# Side-chain swaps in a minibinder against a EutP/PduV family protein

The binder covered a largely hydrophobic surface on a EutP/PduV family microcompartment system protein from Thermodesulfobacteriota, where a helix with both polar and nonpolar side chains lies beside a proline-containing loop. All structures and effects on binding described here were predicted rather than measured, and may be mistaken.

Target sequence: MKKTMLIGETRAGKSSLIRALSGEEFHSHRAMAVEYFGDFINTPGEFLENSRYYHALITSSADCDTLIMVQDATRNTSLFPPLFAPIFNRPVVGVISKMDAPNANAERAELFLRNAGARTIVPTSAKDGTGIDVLRDMLD

Starting binder, 66 residues: SEEQRAADDALEERLMREHDEAYRDYIRYLYEEGGPDPRERARLYDRYLRAARAFFAHLRRRQAQQ

Modelled complex:
Amino acid sequence: MKKTMLIGETRAGKSSLIRALSGEEFHSHRAMAVEYFGDFINTPGEFLENSRYYHALITSSADCDTLIMVQDATRNTSLFPPLFAPIFNRPVVGVISKMDAPNANAERAELFLRNAGARTIVPTSAKDGTGIDVLRDMLD
Amino acid sequence: SEEQRAADDALEERLMREHDEAYRDYIRYLYEEGGPDPRERARLYDRYLRAARAFFAHLRRRQAQQ
């Protein structure tokens, strides 16, 4: 399996996605820290939410084969600025999370991820399993 | 050197602030004000692009030197 780093806003569902992809219990135990779990690298949402921490995202991305940008389908804004993905020099997959939510808007979330530079985009829900098998196959 | 690292830190701080300000102004105009004037949208976006390119290039440069 590819070593996979996740970036996304706090509460975008990164930990839930790791649990769904791995089939194992994962709980973030350290605030403001990059966490390694199997083939996953989980980053704090604050590292995206505050550009002061972008250097930590870049540094950590050197340890991964693939980067996942997680965009919550219920958000009407995005913290991924345009042209953000190329900064990492890694293949990027855009993941839309929370597709099970009644106010999910996949088209808006996809636009945010494309503007940031993701070319491959997978709609998912960790709660009902939507898109998880597709995403897992991309990481194998 | 210590002097070069201090200069890099100072430059990074300046580029980060310019990026954050440009991005914030662009997003506010687009989503809070509706972005009604196409010339103003383009001006704010171009300012953001210049700031983002400078900041991101600096971050990549420093990473490559580690």

Two binder helices formed the starting interface. On helix 1, M16 and D20 met target S51, while Y23 reached the target loop. Helix 2 ran from target P81, P82 and L83 across to Y54, I58 and I87.

## The polar edge and the loop rim

The helix 1 swap D20N scored below the starting design. Binder D20 had formed a hydrogen bond with target S51, and the variant could not be placed reliably on the target. Asparagine has nearly the same shape but no charge, so the carboxylate was probably the better partner for the serine hydroxyl.

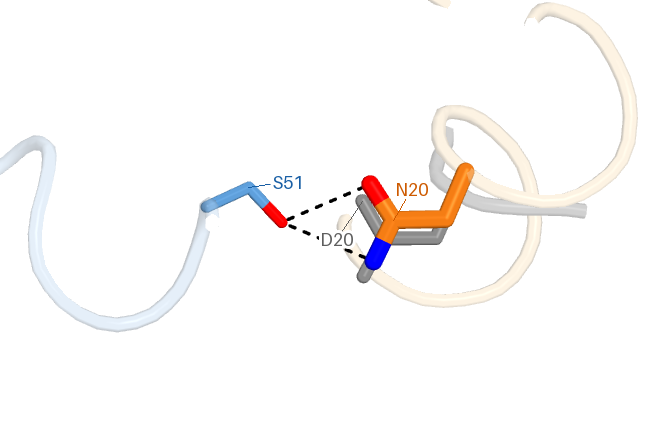
Binder D20N beside target S51, with the old side chain gray, the new one orange and target residues blue. Each close-up shows one of several predicted models, with close polar atoms joined by dashes; the description keeps to bonds found in a majority of the models.

L49E, on helix 2, made the design far more likely to bind, by the model, and this variant became the current lead. Both side chains rested against target L83, while binder Y31 gained a contact with target F112. Glutamate may suit a partly exposed rim, although the contacts did not explain the size of the gain.

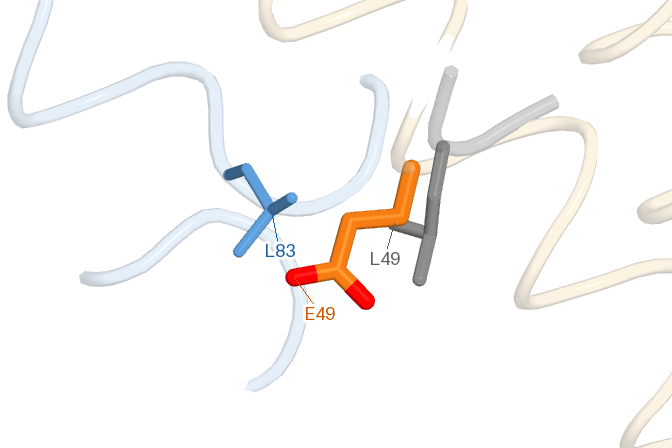
Binder L49E beside target L83.

## The hydrophobic patch and its borders

R60E, near the end of helix 2, scored below the current lead. In that lead, binder R60 touched target I87 and hydrogen-bonded to target N89. Glutamate kept only the I87 contact, apparently giving up a polar interaction with nothing in return.

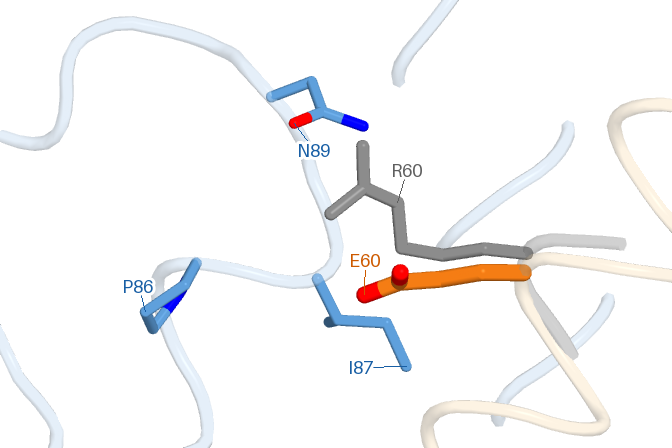
Binder R60E with target P86, I87 and N89.

A variant combining Y48M, F56V and Q63F was far less likely to bind, by the model, and had no dependable pose. Binder Y48 had lain against target P81 and P82, bonding to the P82 backbone. Binder F56 had covered target Y54, F84 and I87, and binder Q63 had touched target I58 and bonded to T59. Removing two aromatic rings plausibly hollowed out the interface, but no single swap could be blamed.

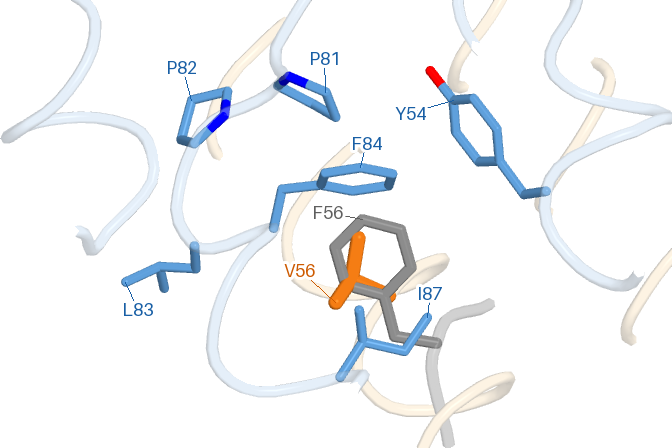
Binder F56V with target Y54, F84, I87 and neighboring loop residues.

Together, E13F, D20K and Y26Q scored far below the current lead. None of the new helix 1 side chains held a steady target contact, so binder D20's bond to target S51 and Y26's glancing touch on target P82 were gone. New contacts from binder E12 and L59 to target H55 did not compensate. The earlier D20N result made D20K a reasonable suspect.

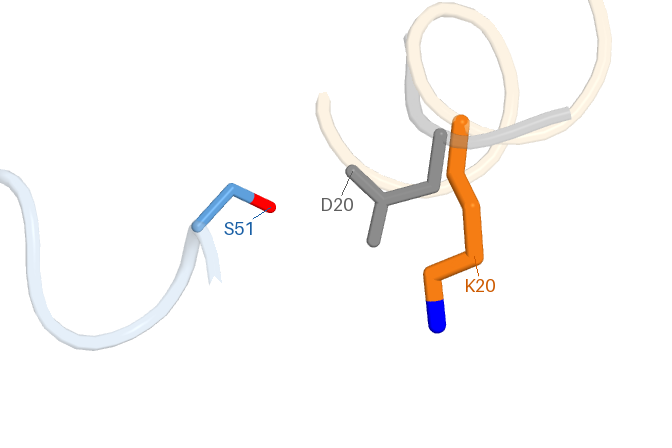
Binder D20K beside target S51.

The combination of Y26E, E49D and F55A also fell far below the current lead, leaving the binder's placement uncertain. The original residues had grazed target P82, touched L83, and covered S51 and Y54, respectively. Losing the phenyl ring may have cost the most, though the swaps were not separated.

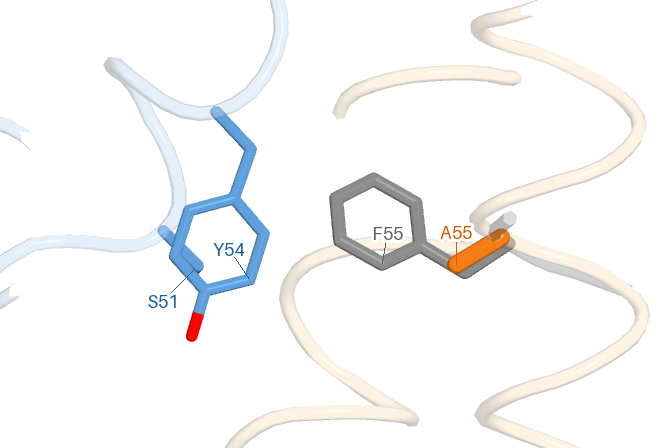
Binder F55A, laid onto the earlier design's pose, with target S51 and Y54.

L59E alone left the design far less likely to bind, by the model. Binder L59 had nestled against target Y54 and I58, and no reliable pose emerged with glutamate. The likely reason was the cost of burying a charge against this nonpolar surface.

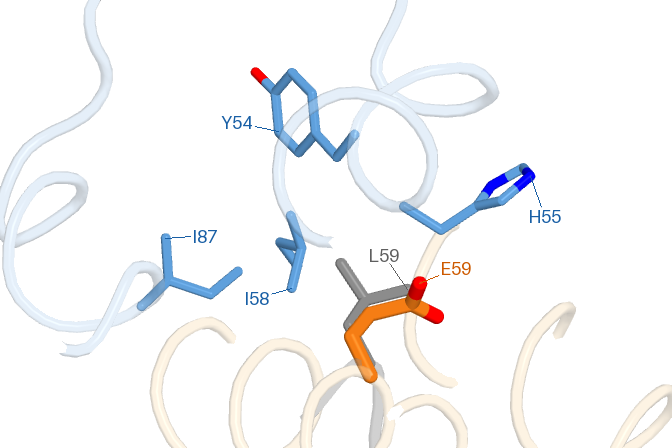
Binder L59E with target Y54, H55, I58 and I87.

R60L scored above the current lead and was carried forward. Leucine gave up the hydrogen bond to target N89, kept the contact with I87 and added one with I58. Unlike glutamate, it seemed to repay the lost bond with better hydrophobic packing.

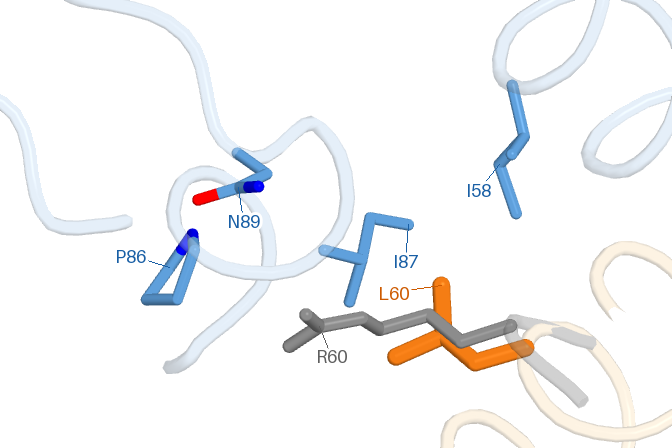
Binder R60L with target I58, P86, I87 and N89.

At the same position, L60Y scored far below the new lead. Tyrosine touched and hydrogen-bonded to target N89 but left both I58 and I87. This suggested that nonpolar contact with the isoleucines mattered more than reaching N89.

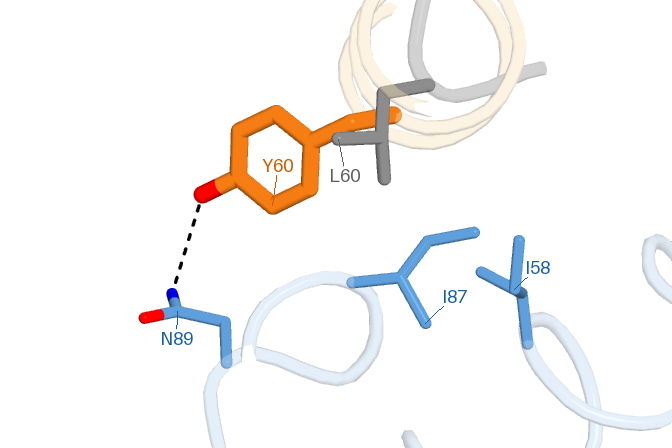
Binder L60Y with target I58, I87 and N89.

## The polar edge and the loop face

With D20L, the design was far less likely to bind, by the model, and its pose was unresolved. Leucine cannot reproduce aspartate's hydrogen bond to target S51. All the replacements tried here were consistent with a need for a short, negatively charged acceptor.

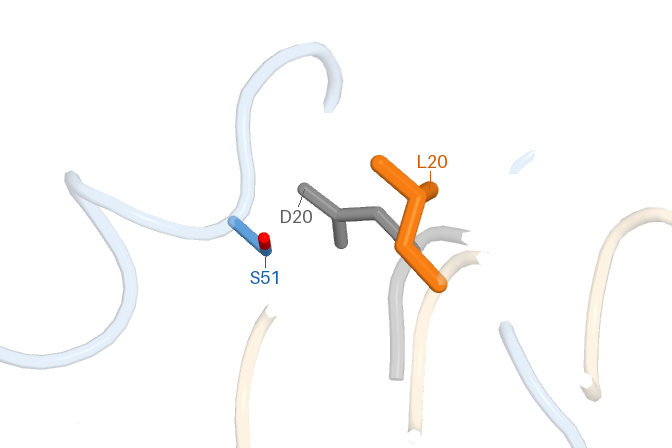
Binder D20L beside target S51.

Y23K scored above the current lead and replaced it. Tyrosine had bonded to the backbone of target S78 and leaned on P81 and P82. Lysine instead lay along target L79 and hydrogen-bonded to its backbone and to Y54. Binder H19 gained contacts with target Y54 and P81, and binder Y31 met target N76, although binder Y48 lost its bond to the target P82 backbone. A slender, flexible donor may have let helix 1 settle more snugly.

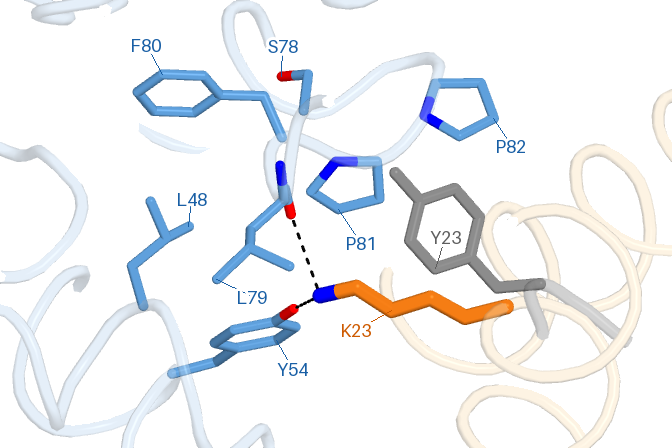
Binder Y23K with target L48, Y54 and loop residues S78 to P82.

The variant carrying A6E, Y31E and L59I was more likely to bind, by the model, and all three swaps were kept. Binder position 6 had no steady contact before or after, position 31 traded target N76 for a faint touch on T77, and position 59 shifted from target I58 to H55. Binder H19 also gained a hydrogen bond to target Y54, and binder Y45 reached target N115. Isoleucine kept position 59 nonpolar, but the gain could not be assigned to one swap.

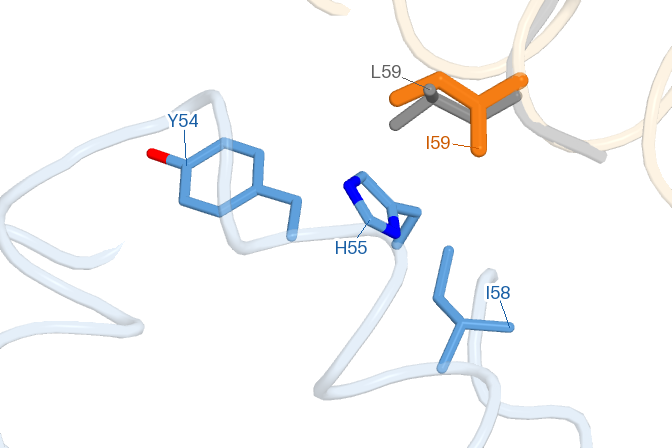
Binder L59I with target Y54, H55 and I58.

## The center of the interface

A52L, on helix 2, scored far below the current lead. Alanine had only brushed target P82, whereas leucine pressed against P81, F84 and I87, and binder F56 and L60 gained contacts with target I58. However, binder H19 lost its bond to target Y54 and its contact with P81, and binder K23 lost its bond to the target L79 backbone. The added bulk probably disturbed the fit of helix 1.

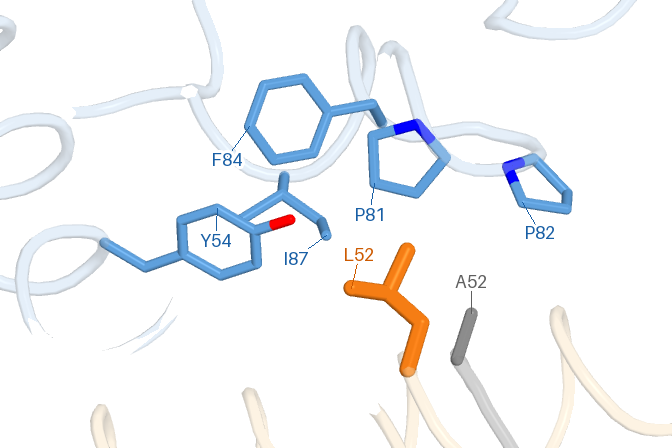
Binder A52L with target Y54, P81, P82, F84 and I87.

Combining K23Y, F56K and Q63L made binding far less likely, by the model, and gave no trustworthy pose. The swaps removed the lysine bonded to target Y54 and L79, the ring covering target Y54, P81, L83, F84 and I87, and the glutamine beside target I58. A charge in the ring's hydrophobic site was plausibly the main cost, though reversing Y23K may have contributed.

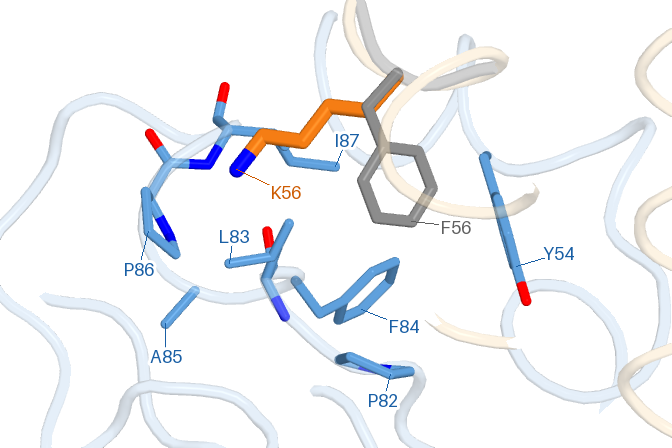
Binder F56K, laid onto the earlier design's pose, with target Y54 and P82 to I87.

## The periphery

L30M scored below the current lead. Binder L30 had rested on target F112, while methionine found no lasting contact. Binder E31 gained a hydrogen bond to target T77, but binder H19 lost its bond to target Y54. Branched leucine may have held this end of helix 1 better than flexible methionine.

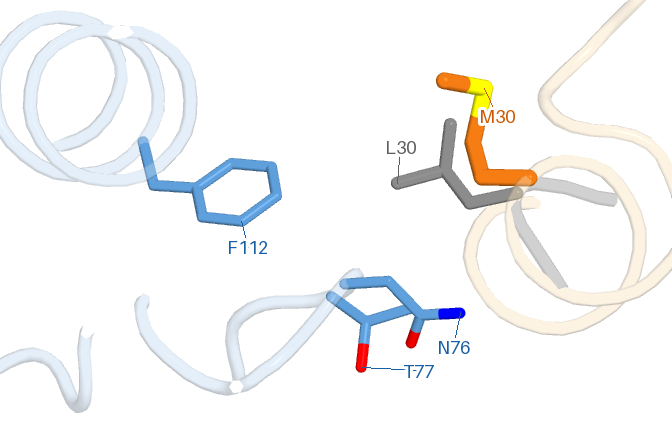
Binder L30M with target N76, T77 and F112.

R53L scored about level with the current lead and was not kept. Both side chains touched target L83, suggesting that arginine's aliphatic stem already supplied what leucine offered.

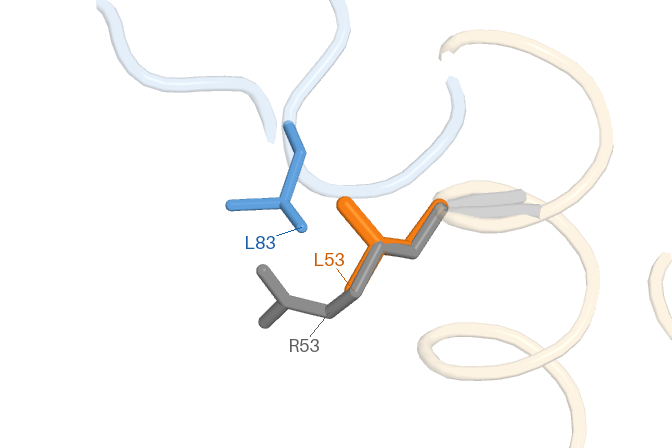
Binder R53L beside target L83.

The M16Y variant was far less likely to bind, by the model. Tyrosine retained methionine's contact with target R52 and added S51, and binder E13 formed a salt bridge with target R52. Yet the hydrogen bonds from binder D20 to target S51 and binder H19 to target Y54 disappeared, perhaps because the ring crowded this polar edge.

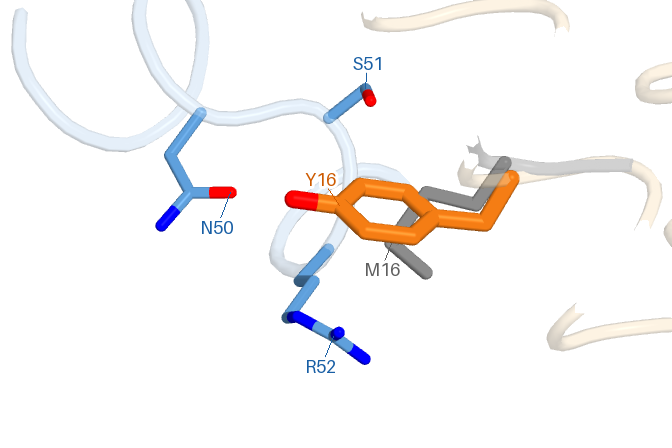
Binder M16Y with target N50, S51 and R52.

R39E left the design about as likely to bind, by the model, and was not adopted. Neither side chain steadily contacted the target, which probably explained why the charge reversal was tolerated. Binder L30 gained a contact with target T77 without evident benefit.

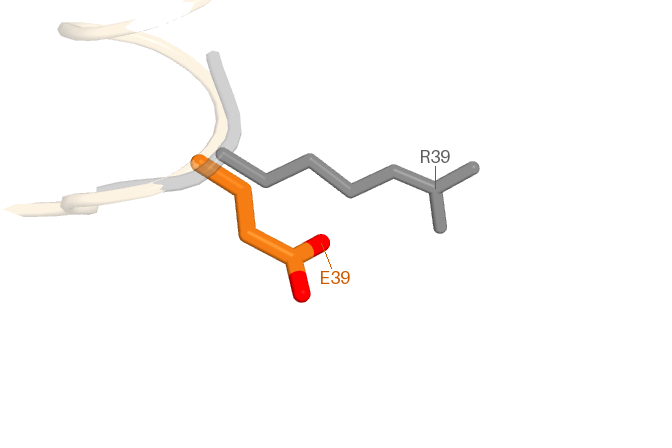
Binder R39E, with no target residue close enough to be drawn.

## The complete interface

The best design carried A6E, Y23K, Y31E, L49E, L59I and R60L. It scored far above the start, and its interface was predicted with confidence.

Final binder: SEEQREADDALEERLMREHDEAKRDYIRYLEEEGGPDPRERARLYDRYERAARAFFAHILRRQAQQ

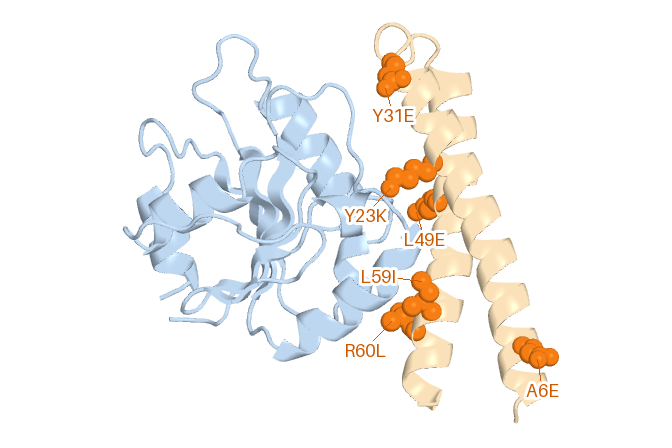
The final complex, with the target pale blue, the binder pale orange and side chains that differ from the start as orange spheres.

The predictions favored a nonpolar face on binder helix 2: aromatic Y48, F55 and F56 over the target prolines and Y54, a small A52, and medium-sized aliphatic residues at 59 and 60. The evidence for the aromatics came only from combined swaps. At the rim, binder position 49 fared better with glutamate than leucine, while positions 39 and 53 tolerated the changes tried.

On binder helix 1, the predictions favored hydrogen bonds from D20 to target S51, from K23 to target Y54 and the L79 backbone, and from H19 to target Y54, flanked by binder M16 and L30. They disfavored replacing D20, placing acidic residues at 59 or 60, and introducing tyrosine at 16 or 60 or leucine at 52, even when the larger side chain made new contacts.